An arginine on a surface loop is the landmark of this site, with an isoleucine and an aspartate on a strand close by. The target is a YhcH/YjgK/YiaL family protein from Paenibacillus contaminans, and the binder is a helical minibinder of 63 residues. Every structure and binding effect here is computed rather than observed.

Target sequence: MIFMIFGDIRSYEIEKAVYPAPVRQAVEFIRSLNAQDKELGRYDIDGDNMFALVQSIDTVTRENRKSESHIQYVDVQYLVEGEEVIYFGRKKDDTAAIENKLEESDYALYDTVEGEMELRLSPGMFAVFFPDDLHRPGCSDNGGTTVKKVVVKIRKSLFE

Starting binder: QLRLRLDENMTPKEKIKAIAEQAIYDLSNIIMRHQGPKADPKAIKEIEKTAAELRKLLKELDK

Predicted starting complex, target first:
Amino acid sequence: MIFMIFGDIRSYEIEKAVYPAPVRQAVEFIRSLNAQDKELGRYDIDGDNMFALVQSIDTVTRENRKSESHIQYVDVQYLVEGEEVIYFGRKKDDTAAIENKLEESDYALYDTVEGEMELRLSPGMFAVFFPDDLHRPGCSDNGGTTVKKVVVKIRKSLFE
Amino acid sequence: QLRLRLDENMTPKEKIKAIAEQAIYDLSNIIMRHQGPKADPKAIKEIEKTAAELRKLLKELDK
Repeated sequence: MIFMIFGDIRSYEIEKAVYPAPVRQAVEFIRSLNAQDKELGRYDIDGDNMFALVQSIDTVTRENRKSESHIQYVDVQYLVEGEEVIYFGRKKDDTAAIENKLEESDYALYDTVEGEMELRLSPGMFAVFFPDDLHRPGCSDNGGTTVKKVVVKIRKSLFE
Repeated sequence: QLRLRLDENMTPKEKIKAIAEQAIYDLSNIIMRHQGPKADPKAIKEIEKTAAELRKLLKELDK
């Protein structure tokens, strides 16, 4: 069972030895992408098994975003431009989703998550969220800013 | 039902700003919830364009 990784592309060569192989593949793709100049949209790495989403997201304050989880795909969330705060928590036995679309859309939403930790990303930083990780993305201290990010979706079975 | 809370003492400009902020928020949630292999990237791109236009309008209203 693997839990959240928080890394920096500038330290990747030192850190890569401890990353699972699918995470290494995703981060190496991100390095080759030159995402600052890439058009928004989907870029395939290995069809539906691994693909990158180049996105532009508007930030809000923490209380205005729900935490979420995925069970079919692992996220690699990489910040290209702007500043993003992602609040991270671990799923506990009593953590209940307020909306569960895991089977049809691969997400569940959570309102209050006890013991969240703050992940402050600047360009070049990334976080990896596994099925038992809860993440509240797209936040900033005051909201109302824009970030460019890459989310690589990695089918869970690639880790097996 | 909208989660937007409009105060009846707000000016029309303040109400338009609040509505635009809520719309940008809703659009960002749609983008984040539609990241699976079945998502339509063209639809998501149009949603991102709409959010960008609303952000531009909000900046103009803040002058």

Each round modifies the incumbent, the best design so far, and is judged against it.

## Round 1: Y25H

Y25, on the binder's first helix, rests against target V60 and N64 and hydrogen-bonds to the N64 backbone. Our model estimates that Y25H leaves binding essentially unchanged. Histidine keeps these contacts, suggesting that a smaller polar ring can do the same job. Tyrosine stays.

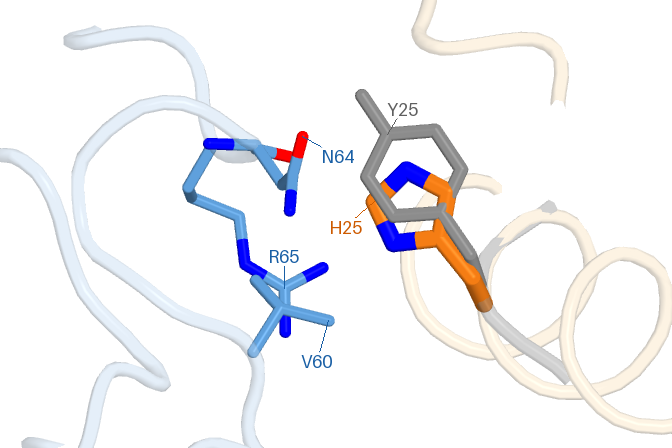
Y25H beside target V60, N64 and R65, with the old side chain gray, the new one orange and target residues blue. Only one of the repeated predictions is pictured each time, with dashes for its possible hydrogen bonds; the discussion ignores those that don't recur across predictions.

## Round 2: Y25Q+A51R+R55Y

Alongside Y25, two second-helix residues change: A51 grazes target D58, while R55 forms a salt bridge with D58 and touches T146. According to the prediction, the variant holds the target far less well. It has no reliable pose. Losing the salt bridge could matter, but the three effects cannot be separated.

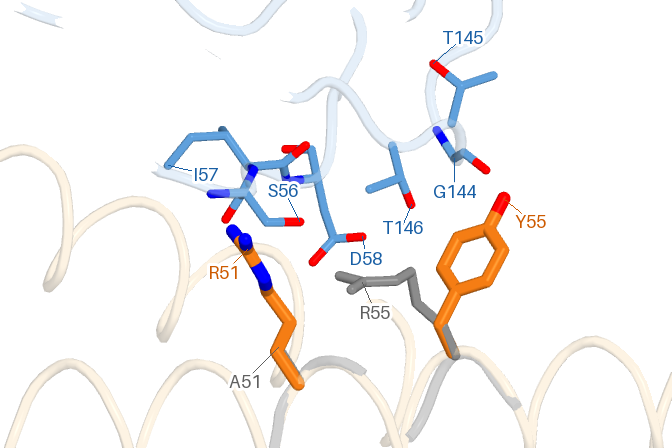
R55Y and A51R laid onto the earlier pose, near target S56, I57, D58 and T146.

## Round 3: E48Q

E48, on the second helix, lies against target L40. The E48Q variant probably binds much more strongly, and becomes the incumbent. Glutamine keeps that contact and hydrogen-bonds to the target's S56 backbone, while binder P41 gains contact with target R42. Unlike glutamate, the amide can donate a hydrogen bond, and it avoids placing a charge beside leucine; both may help.

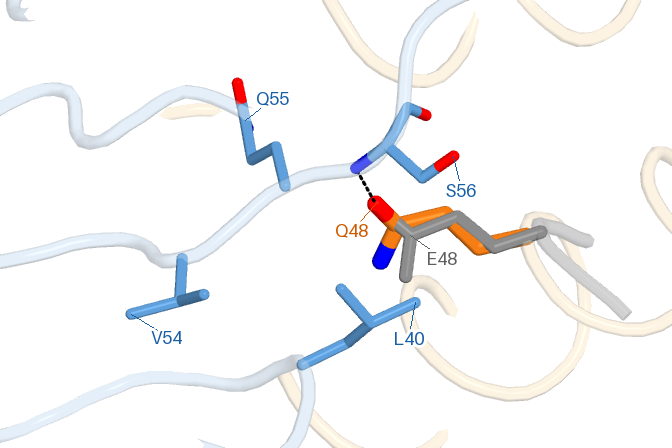
E48Q near target L40, V54, Q55 and S56.

## Round 4: Y25F+S28E+M32F

All three sit on the first helix. Y25 bonds to the target's N64 backbone, S28 bonds to R65, and M32 nestles against I57, R65 and P137. This binder is a weaker predicted hit than the incumbent. The pose shifts: F25 lacks the hydroxyl for its old bond, and F32 leaves I57, reaching target K66, E68 and L109. Extra bulk may displace the helix, though no substitution is tested alone.

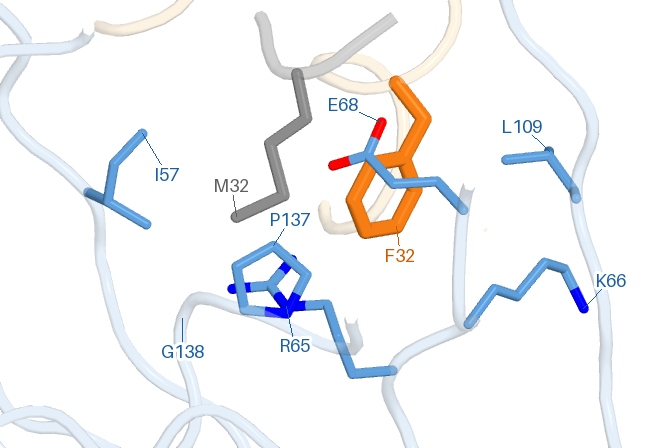
M32F among target I57, R65, K66, E68, L109 and P137.

## Round 5: R3K+I24F+R33E

Binder R3 has no lasting target contact. On the first helix, I24 touches target D58 and R33 lies against Y107 and L109. With these substitutions, the computed verdict is a large impairment. The model cannot place the binder with confidence. Reversing a charge near target E68 is one possible cause, crowding by F24 another.

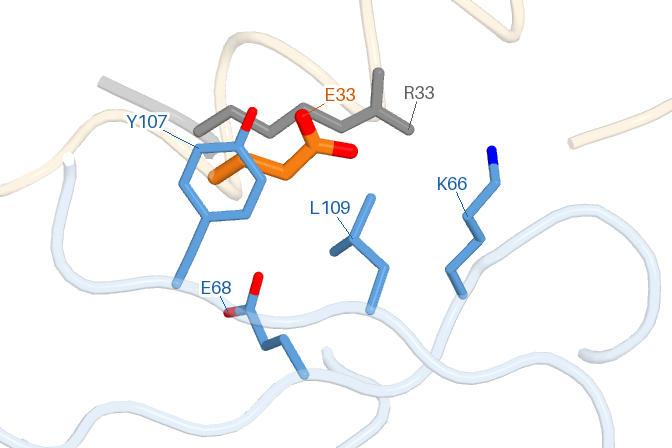
R33E near target K66, E68, Y107 and L109.

## Round 6: M32E+G36Y+P37I

M32 contacts target I57, R65 and P137. In the binder's connecting loop, G36 brushes F51, while P37 sits against D48, F51 and Y73 and bonds to R42 through its backbone. The modelled interaction is greatly weakened, and no dependable pose emerges. A charge on a greasy patch or a reshaped loop could be responsible.

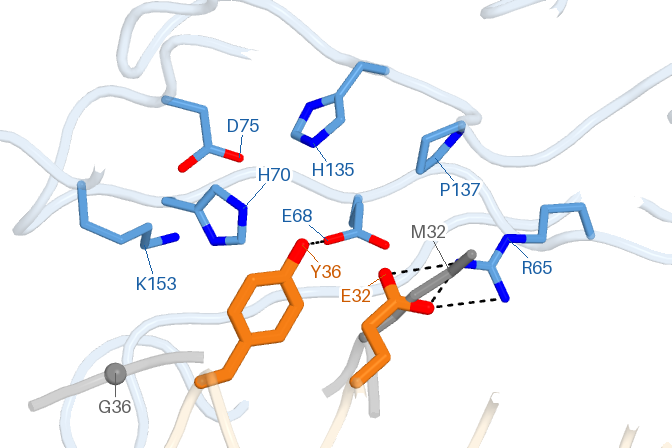
M32E and G36Y near target R65, E68, H70, P137 and K153.

## Round 7: A39Q

A39, in the same loop, makes no consistent contact with the target. Our model estimates that A39Q diminishes binding. Glutamine finds no partner either, and binder I31 gains contact with target Q55. These contacts do not explain the decline.

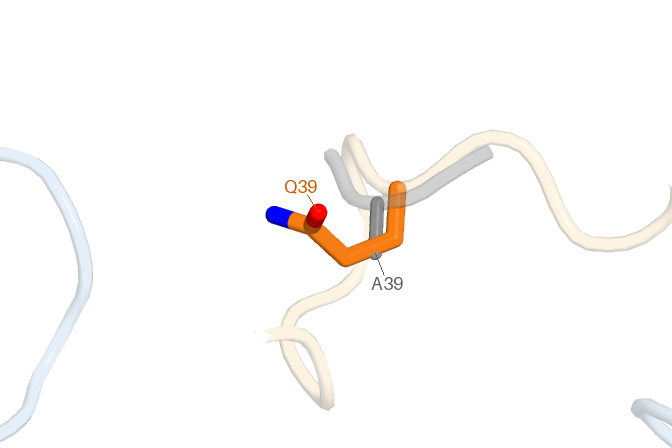
A39Q, with no target residue close enough to draw.

## Round 8: R33W

Binder R33 lies against target Y107 and L109. The prediction is that R33W makes the binder much worse at holding the target. Tryptophan touches both residues, but binder P37 loses its bond to target R42. Contact alone seems insufficient: arginine's flexibility, or its positive charge near target E68, may matter.

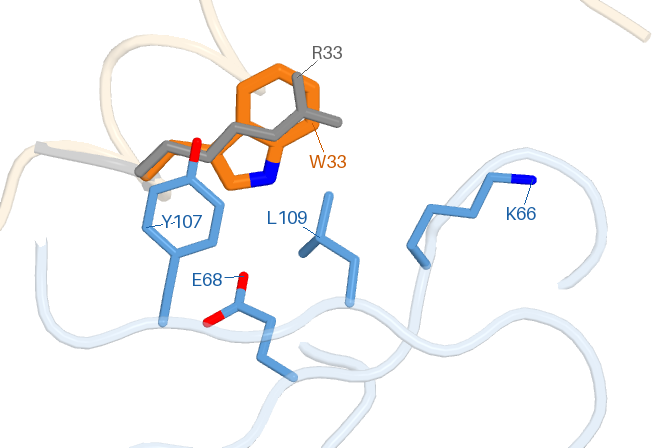
R33W near target K66, E68, Y107 and L109.

## Round 9: R33G

This substitution removes the side chain that meets target Y107 and L109. The R33G variant probably binds far less strongly. Both contacts vanish, and new bonds from binder L2 to target N64 and from S28 to D58 apparently cannot compensate. Glycine may also loosen the helix, but together with the tryptophan result, this points to a preference for arginine itself.

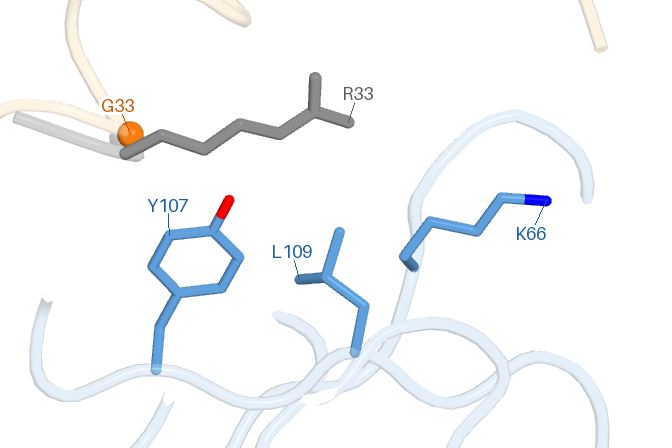
R33G near target K66, Y107 and L109.

## Round 10: L2M+M32I+I47V

Binder L2, near the N-terminus, and I47, on the second helix, have no regular target partners; M32 meets I57, R65 and P137. The resulting binder is a stronger predicted hit and becomes the incumbent. I32 keeps methionine's partners, M2 grazes target N64, and V47 makes no steady contact. The less flexible isoleucine may suit the patch, but credit belongs to the set.

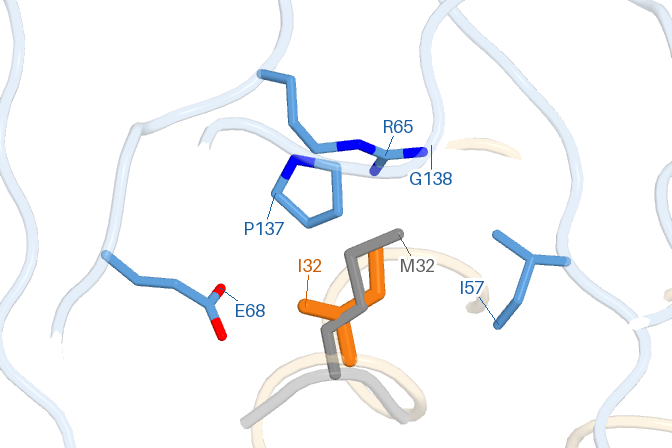
M32I near target I57, R65, E68 and P137.

## Round 11: K45R

K45, on the second helix, forms a salt bridge with target E39. For K45R, the computed verdict is no real change. Arginine keeps the bridge, so either positive side chain seems adequate. Binder Q35 gains contact with target K153, and P37 loses its bond to R42. Lysine stays.

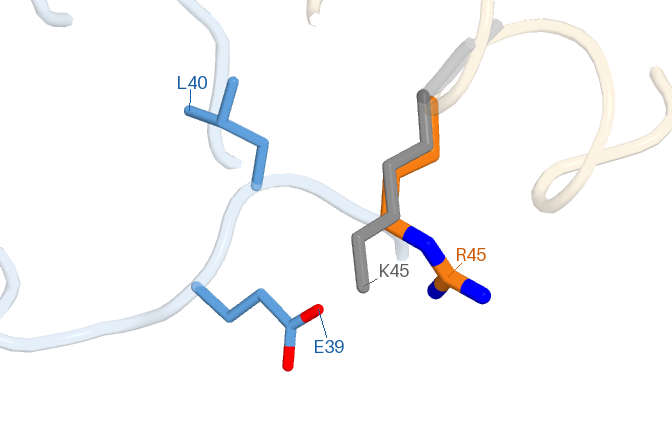
K45R beside target E39 and L40.

## Round 12: G36A

G36, in the binder's loop, only skims target F51. In the G36A variant, the predicted interaction is weakened. Alanine also brushes target S105 and D106, and binder Q35 bonds to K153, but the S28 bond to R65, the I32 contact with P137 and the P37 bond to R42 disappear. The loop may need glycine's backbone freedom.

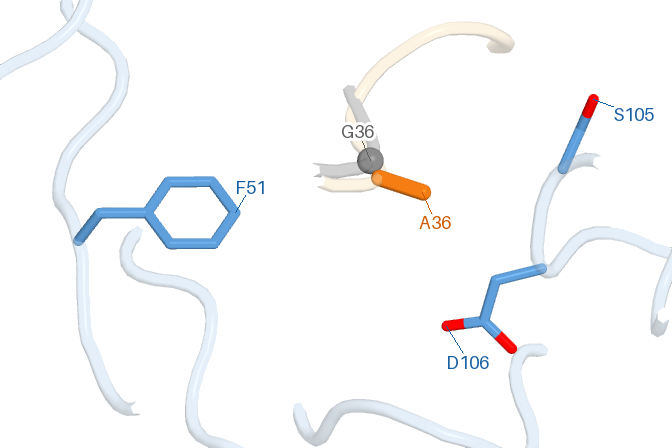
G36A near target F51, S105 and D106.

## Round 13: Y25F+R33M+R55Q

Binder Y25 bonds to the target's N64 backbone, R33 meets Y107 and L109, and R55 pairs with D58 while bonding to S56 and T146. Our model estimates that this combination sharply reduces binding. The pose moves, F25 loses its hydrogen bond, M33 retains only Y107, and Q55 makes no stable contact. Removing two positive charges and a hydroxyl probably strips several anchors at once.

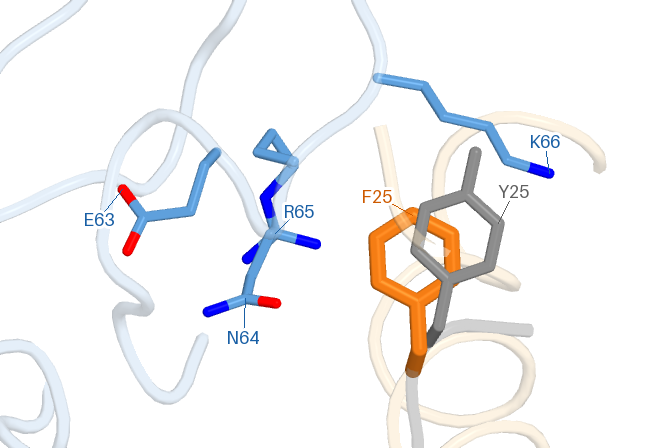
Y25F near target E63, N64, R65 and K66, with the old binder laid onto the new pose.

## Round 14: S28N

S28, on the first helix, hydrogen-bonds to target R65. According to the prediction, S28N leaves the binder about as good at holding the target. Asparagine turns to target D58, bonding to its side chain and backbone. One polar partner apparently substitutes for another, and serine stays.

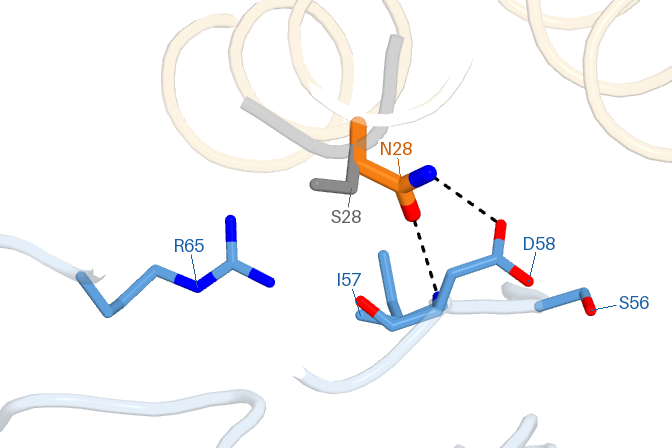
S28N among target S56, I57, D58 and R65.

## Round 15: Y25W+S28T+P37S

Binder Y25 rests on target V60 and N64, S28 bonds to R65, and P37 fits against D48, F51 and Y73. The variant probably binds much less strongly. Its placement is too uncertain to read contacts from. Proline's ring may be important for both loop shape and packing, although the larger W25 or branched T28 could also be at fault.

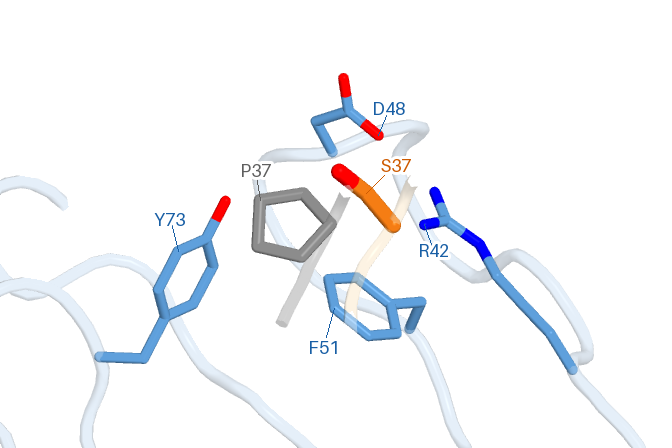
P37S near target R42, D48, F51 and Y73.

## Round 16: A51L

A51, on the second helix, just reaches target D58. With A51L, the binder is a stronger predicted hit and takes over as incumbent. Leucine lightly touches target S56, I57 and D58, while binder S28 leaves R65 to meet I57 and bond to the D58 backbone. The larger nonpolar side chain may fill spare room along this strand.

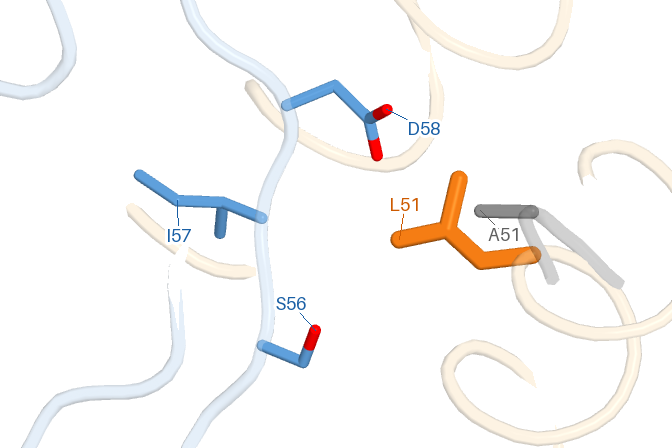
A51L beside target S56, I57 and D58.

## The final design

The best design carries L2M+M32I+I47V+E48Q+A51L. It is predicted to bind far better than the start, with a confidently modelled interface.

Final binder: QMRLRLDENMTPKEKIKAIAEQAIYDLSNIIIRHQGPKADPKAIKEVQKTLAELRKLLKELDK

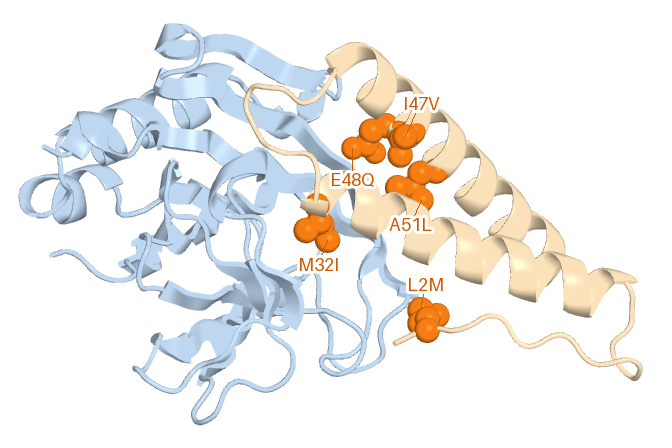
The final complex, with the target pale blue, the binder pale orange and side chains that differ from the start as orange spheres.

## What this target wants

Along the target strand from Q55 to D58, the predictions favor a neutral amide at binder position 48, bonding to the S56 backbone, and leucine over alanine at 51. Position 32 suits a nonpolar residue such as isoleucine against I57 and R65. R55 supplies a salt bridge to D58, though it was only ever replaced alongside other residues.

The models strongly favor arginine at binder position 33, which lies against target Y107 and L109 and, in the final complex, pairs with E68. There is more latitude elsewhere: tyrosine or histidine at 25 to bond to target N64, serine or asparagine at 28, and lysine or arginine at 45 opposite E39.

The predictions argue against tryptophan or glycine at 33 and against disturbing the binder's loop. G36 and A39 each outperform the replacement tried, and every combination that removes P37 from its seat on target F51 and Y73 fares much worse.